# Fitting a nanobody to YkuV

The target was the thiol-disulfide oxidoreductase YkuV: MKLRQPMPELTGEKAWLNGEVTREQLIGEKPTLIHFWSISCHLCKEAMPQVNEFRDKYQDQLNVVAVHMPRSEDDLDPGKIKETAAEHDITQPIFVDSDHALTDAFENEYVPAYYVFDKTGQLRHFQAGGSGMKMLEKRVNRVLAETE

The starting nanobody, numbered sequentially, was: QVQLVESGGGLVQPGGSLRLSCAASGSNFRFDIMGWYRQAPGKQRELVAHITSRGRTKYADSVKGRFTISRDNAKNTVYLQMNSLKPEDTAVYYCNERPLHATPPPPPDDDEYSSWGQGTQVTVSS

Computed backbone of the complex, before any changes:
């Protein structure tokens, strides 16, 4: 995705874990963090405590949605996805992207990956990799401080 | 170990057609981005087309409307249908498989982050 592109529709899921959410529900009041992870992704799991802390710190100001993106057949197991999500305290809604519907719509090639949308649903920041949590927080705070 | 084998290259007259095939083995083909690149003598390798796991395509401007990339996940094969061929399409054509990574994005066409075939020659001349 490129900056200022609108958030894709959140459709084509195999399932939702921890409830479901629509693009319409995410737009209007709050900015949104959408993050991609996989059960086979060690960097995703290492970064997840920081993502969870960030989710909880901003829970009234920021929508957070996880997308599980499989990279192999072994990543498709629904039981492993649910178990791993519970083990890593991923309590936000999880779009199970077993058919790569959001992977393709976001043009996402990496895990972990983080997409920050403003309250109007436009992309304001993208980053990939497990080491950029301070930059991610800085960008989210910038979007939270905006009147739009 | 991933192996990519191209076929279907050859000599063709301007305006002719060719269909390239790339058979993949030892890969997560269903989940990977598949692509065709080409390299003419003395030039850098360039993207021709790529196709995602769900079939979303992108093309170089120079081939739009003339070339079609497709994939058959059951056969682990990606295709390039080349119509209305021109002399400037003369190149070695390479199949590429790009796995989804767990690290920061590498430069495009970095050999450490994708797999390449050996190439098939396409020659367009009268």
């Amino acid at each position: 995705m490129k900056l200022r592109q609108p958030m894709p529709e959140l459709t084509g899921e195999k399932a939702w874990l921890n409830g479901e959410v629509t693009r319409e529900q995410l737009i209007g009041e709050k900015p949104t963090l959408i993050h991609f992870w996989s059960i086979s992704c060690h960097l995703c799991k290492e970064a997840m405590p920081q993502v969870n802390e960030f989710r909880d710190k901003y829970q009234d100001q920021l929508n957070v949605v996880a997308v599980h993106m499989p990279r192999s057949e072994d990543d498709l197991d629904p039981g492993k996805i649910k178990e791993t999500a519970a083990e890593h305290d991923i309590t936000q809604p999880i779009f199970v992207d077993s058919d790569h519907a959001l992977t393709d719509a976001f043009e996402n090639e990496y895990v972990p990956a983080y997409y920050v949308f403003d309250k109007t649903g436009q992309l304001r920041h993208f980053q990939a990799g497990g080491s950029g949590m301070k930059m991610l927080e800085k960008r989210v705070n910038r979007v939270l401080a905006e009147t739009e | 170990q991933v192996q990519l084998v191209e076929s279907g290259g050859g000599l063709v007259q301007p305006g002719g057609s060719l269909r390239l095939s790339c058979a993949a083995s030892g890969s997560n083909f269903r989940f990977d981005i598949m692509g065709w690149y080409r390299q003419a003598p003395g030039k850098q390798r360039e993207l021709v087309a790529h196709i995602t796991s769900r079939g979303r395509t992108k093309y170089a401007d120079s081939v739009k409307g003339r070339f079609t990339i497709s994939r058959d996940n059951a056969k682990n094969t990606v295709y390039l249908q080349m119509n209305s061929l021109k002399p400037e399409d003369t190149a070695v054509y390479y199949c590429n498989e790009r796995p989804l990574h767990a690290t920061p994005p590498p430069p495009p066409d970095d050999d450490e982050y994708s797999s390449w075939g050996q190439g098939t020659q396409v020659t367009v001349s009268s």

All structures and binding changes here came from a computer model, not from experiments.

## 1. A102E

The CDR3 substitution A102E improved predicted binding and became the incumbent. Alanine had only grazed the target. Glutamate lay against the target's Cys41, His42 and Leu43, hydrogen-bonded to the backbone of the latter two, and formed a salt bridge with Arg71. These gains apparently outweighed the contacts that nanobody His101 and Pro104 lost.

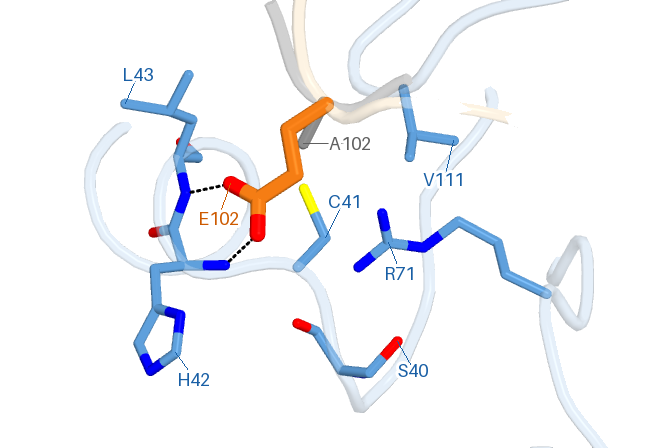
A102E near Cys41, His42, Leu43 and Arg71, with the old side chain gray, the new one orange and the target blue. Each close-up shows one of several predicted models, with close polar atoms joined by dashes; the discussion ignores those that don't recur across predictions.

## 2. L100K

With L100K, also in CDR3, predicted binding was unchanged, and the incumbent stayed. Lysine rested against the target's Met69, Arg71 and Glu109 as leucine had, though a hydrogen bond to Arg71 disappeared. Its long hydrocarbon stem probably stood in for leucine.

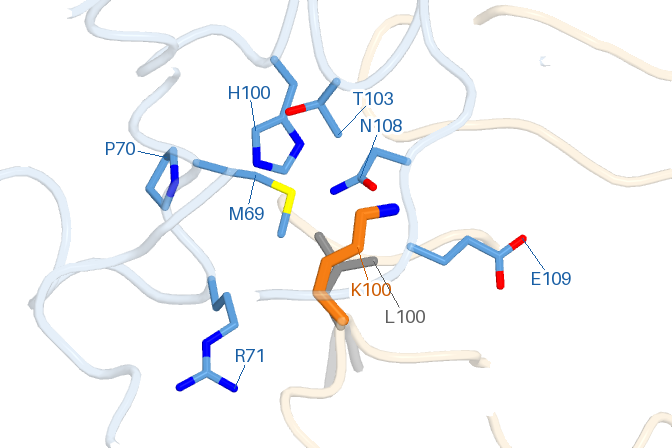
L100K beside target Met69, Arg71 and Glu109.

## 3. T103G

T103G in CDR3 came out ahead in the prediction and was kept. Threonine had made only glancing contacts, whereas glycine formed a backbone-to-backbone hydrogen bond with target Val111. Nanobody His101 also regained its backbone bond to Glu109 and its contact with Tyr110. Removing the side chain likely let the two main chains draw together.

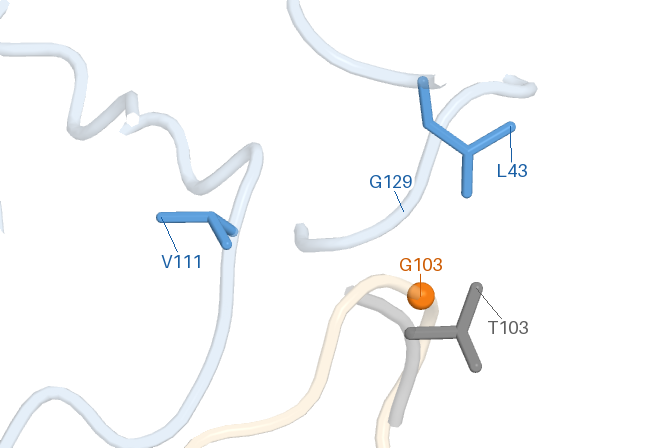
T103G with target Leu43, Val111 and Gly129.

## 4. S53L

The CDR2 substitution S53L was predicted to diminish binding sharply and was discarded. Serine's hydrogen bond to target His100 gave way to simple contact, and nanobody Phe31 lost touch with that histidine. Leucine may have been too bulky for the spot.

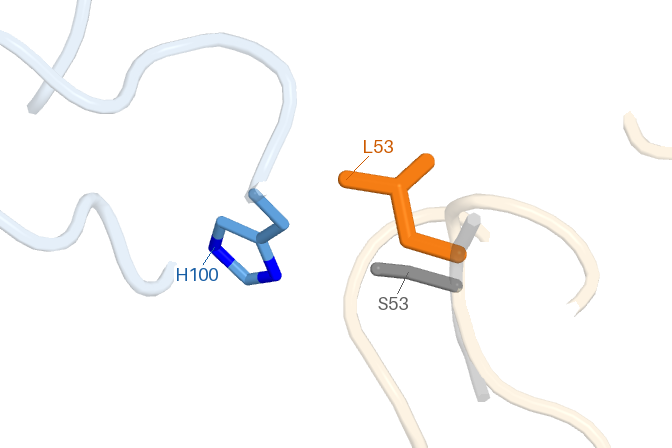
S53L next to target His100.

## 5. I33R

I33R in CDR1 was predicted to boost binding, making this variant the incumbent. Isoleucine had merely leaned on target Glu109, while arginine kept that contact and added a salt bridge. Nanobody Arg98 gave up its own bridge to Glu109, so position 33 may have been the better place to supply the charge.

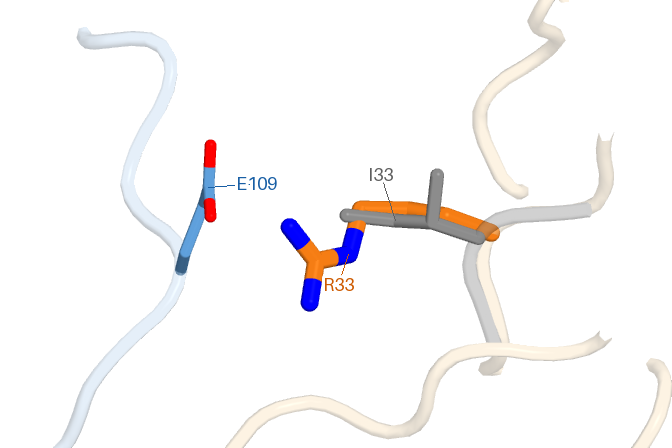
I33R alongside target Glu109.

## 6. L100R

Predicted binding held level with L100R, so leucine stayed. Arginine remained against the target's Met69 and Arg71 and traded Glu109 for Thr103, a salt bridge to Asp104 and a hydrogen bond to the Asn108 backbone. Nanobody Arg98 recovered its bridge to Glu109 while Arg33 lost some contact there. The added polar bonds brought no net benefit, perhaps because burying charges has a cost.

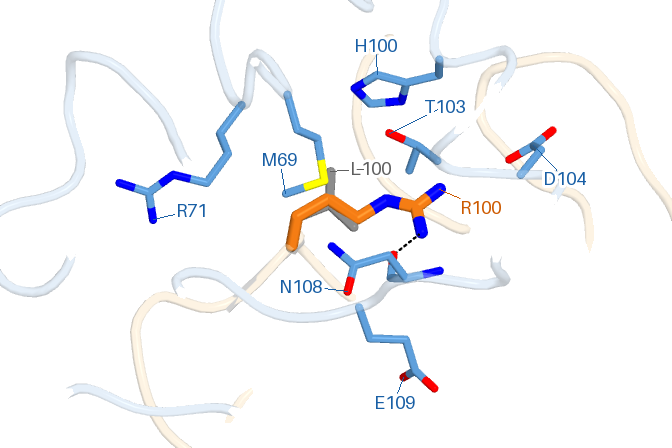
L100R among target Met69, Arg71, Thr103, Asp104 and Asn108.

## 7. P105E

The model made P105E, in CDR3, less likely to bind, and it was dropped. Proline had sat against target Tyr110, but glutamate left the tyrosine and only brushed Ala128. A restored bridge from nanobody Arg98 to Glu109 evidently did not compensate for losing the ring.

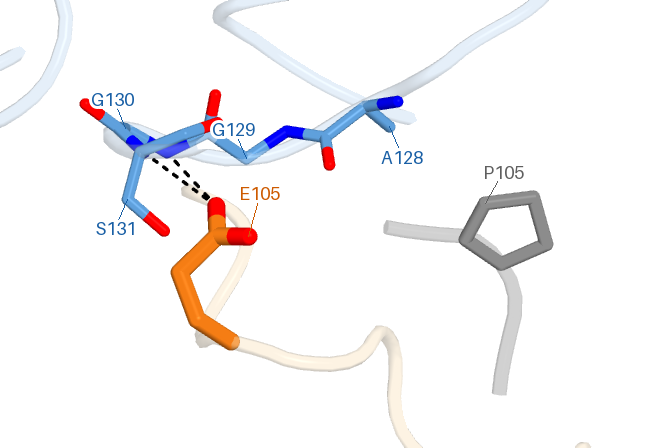
P105E near target Ala128 and Gly129, with the old binder overlaid on the new pose.

## 8. S53A

S53A was predicted to be harmless, though not helpful, and the incumbent stood. Alanine gave up the hydrogen bond to target His100, and nanobody Phe31 again lost that histidine, while Arg54 gained contact with it. Leucine had suffered the same losses and fared far worse, suggesting that size mattered more than the hydroxyl.

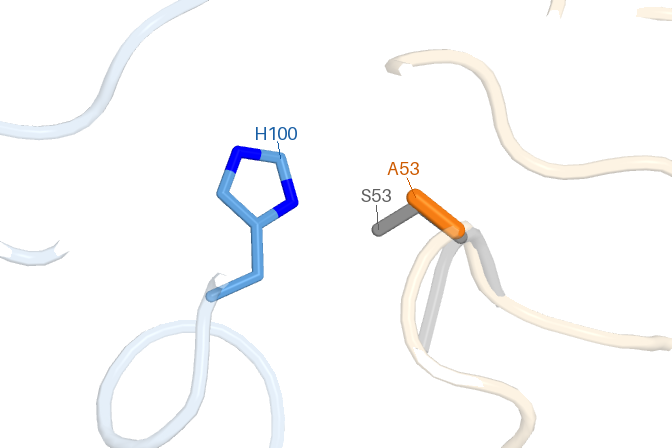
S53A next to target His100.

## 9. F31L

Predicted binding was reduced by F31L in CDR1, so phenylalanine remained. Its ring had spanned the target's Pro70, Arg71, Ser72, Glu73, Leu76 and His100, of which leucine retained just Ser72 and His100. A smaller hydrophobic group apparently could not cover this broad patch.

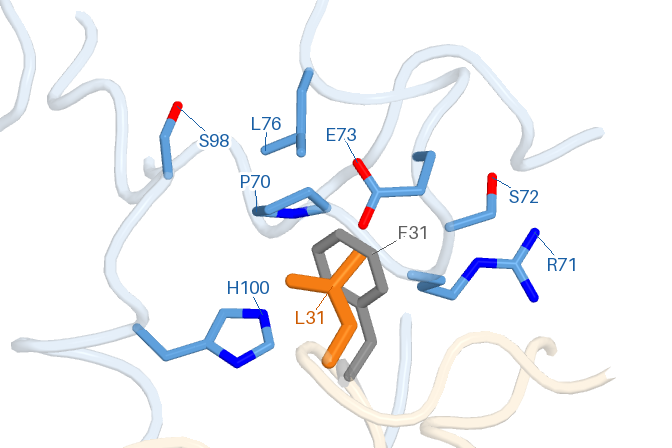
F31L facing target Pro70 through Glu73, Leu76 and His100.

## 10. L100E

L100E fell far behind in the prediction and was rejected. Glutamate touched the same target residues as leucine: Met69, Arg71 and Glu109. Elsewhere, nanobody Arg54 lost its hydrogen bond to the Asp99 backbone, and Pro104 left Gly129. Since lysine and arginine were tolerated, the likely problem was negative charge beside Glu109.

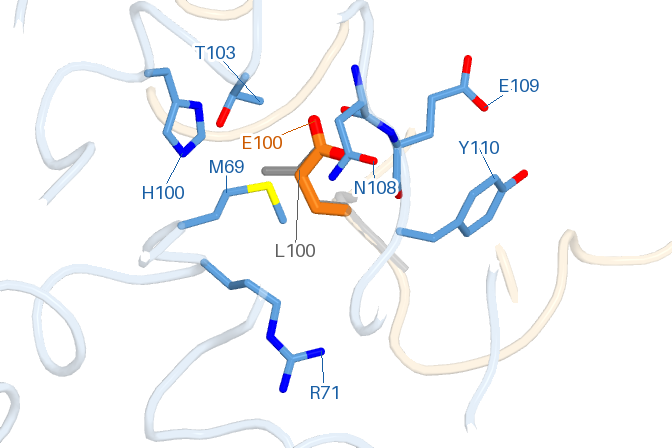
L100E beside target Met69, Arg71 and Glu109.

## 11. R56Q

The CDR2 substitution R56Q left predicted binding about the same and was not adopted. Arginine had formed a salt bridge with target Glu107 and a hydrogen bond to the Asp104 backbone. Glutamine only skimmed Asp104, so those bonds seemed to contribute little.

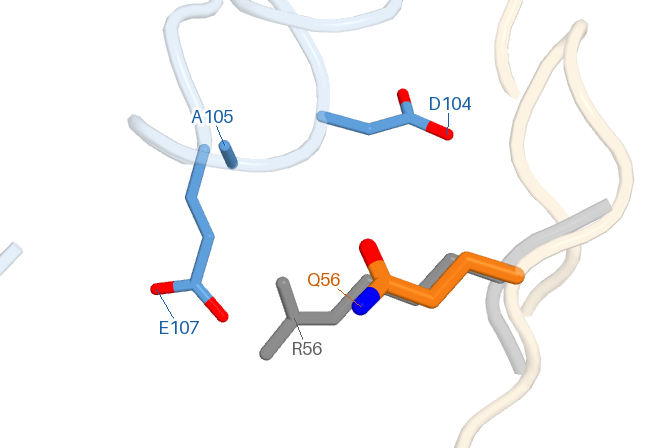
R56Q near target Asp104 and Glu107.

## 12. E102A

The reversion E102A was predicted to be harmful, and glutamate was retained. Alanine still touched the target's Cys41 and Arg71 but lost the salt bridge and the hydrogen bonds to His42 and Leu43. Those polar interactions apparently still mattered alongside Gly103 and Arg33.

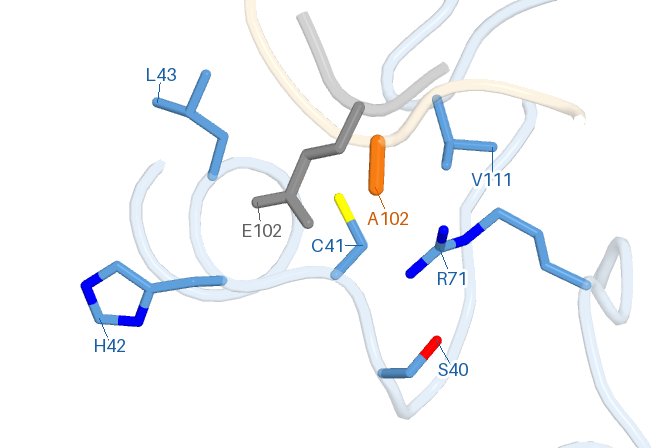
E102A with target Cys41, His42, Leu43 and Arg71.

## 13. P105V

P105V reduced predicted binding and was set aside. Where proline had met target Tyr110, valine found no lasting contact. With both a charged and a hydrophobic replacement falling short, proline's shape or its stiffening of the loop was probably what counted.

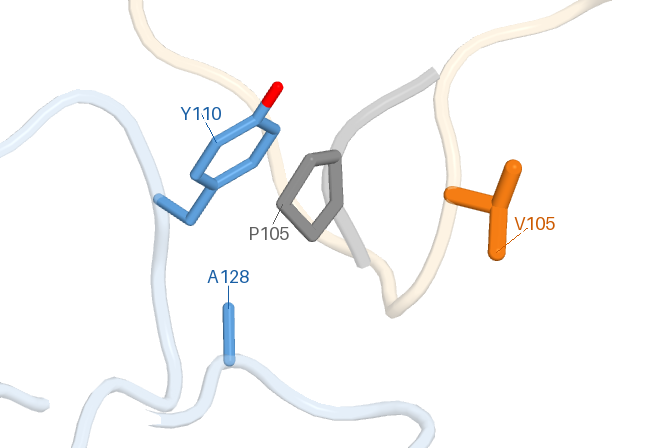
P105V near target Tyr110 and Ala128.

## 14. E102Q

E102Q came out behind in the prediction, leaving the incumbent in place. Glutamine preserved the hydrogen bonds to the target's His42 and Leu43 backbone, but it lay less snugly against Leu43 and could not form the salt bridge with Arg71. The sizes being similar, this pointed to the value of the negative charge.

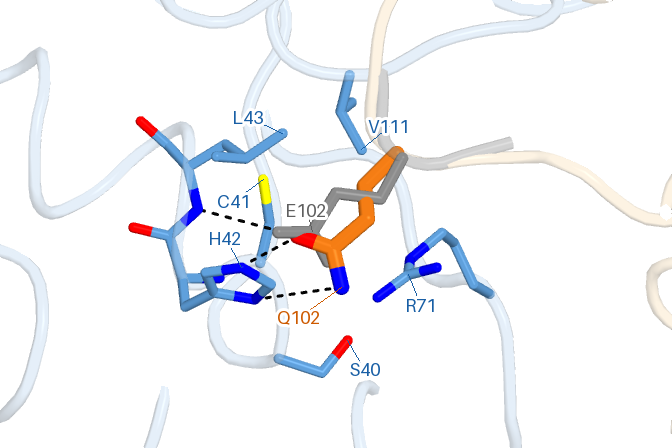
E102Q with target Cys41, His42, Leu43 and Arg71.

## 15. G103D

By the model, G103D was much less likely to bind, and it was discarded. Aspartate pressed against target Leu43 and lost glycine's backbone bond to Val111, while nanobody Pro104 slipped off Gly129. Threonine had also lacked the Val111 bond, suggesting little room for a side chain.

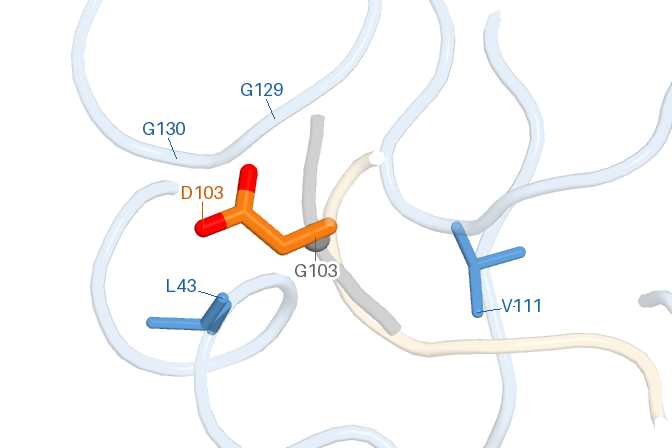
G103D with target Leu43, Val111 and Gly129.

## What YkuV wants from a binder

The best design combined A102E, T103G and I33R, and its predicted binding was greatly improved over the start, with a confidently modelled interface: QVQLVESGGGLVQPGGSLRLSCAASGSNFRFDRMGWYRQAPGKQRELVAHITSRGRTKYADSVKGRFTISRDNAKNTVYLQMNSLKPEDTAVYYCNERPLHEGPPPPPDDDEYSSWGQGTQVTVSS

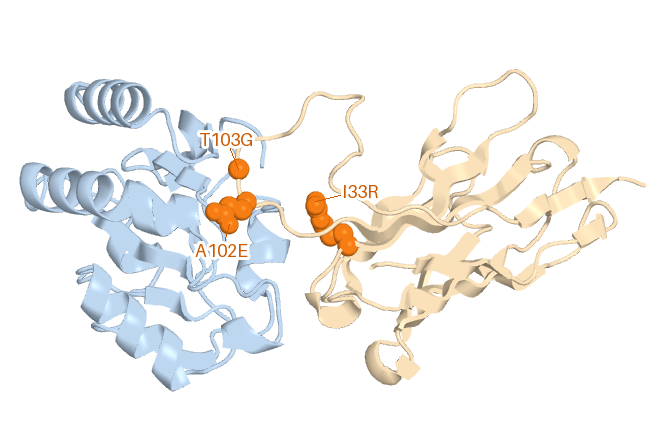
The final complex, with the target pale blue, the binder pale orange and the changed side chains as orange spheres.

The predictions favor a CDR3 that lies close to the target's main chain, with nanobody His101 and Gly103 making backbone hydrogen bonds at Glu109 and Val111. Between them, position 102 does best with glutamate, which reaches Arg71 and the His42–Leu43 backbone. Proline suits position 105, against Tyr110. In CDR1, the model prefers phenylalanine at 31 for the patch around Pro70 and arginine at 33 for Glu109.

Other positions look more forgiving: 100 accepts leucine, lysine or arginine, 53 accepts serine or alanine, and 56 can do without its salt bridge. The largest predicted penalties warn against bulk at 53, negative charge at 100, and aspartate in place of the glycine at 103.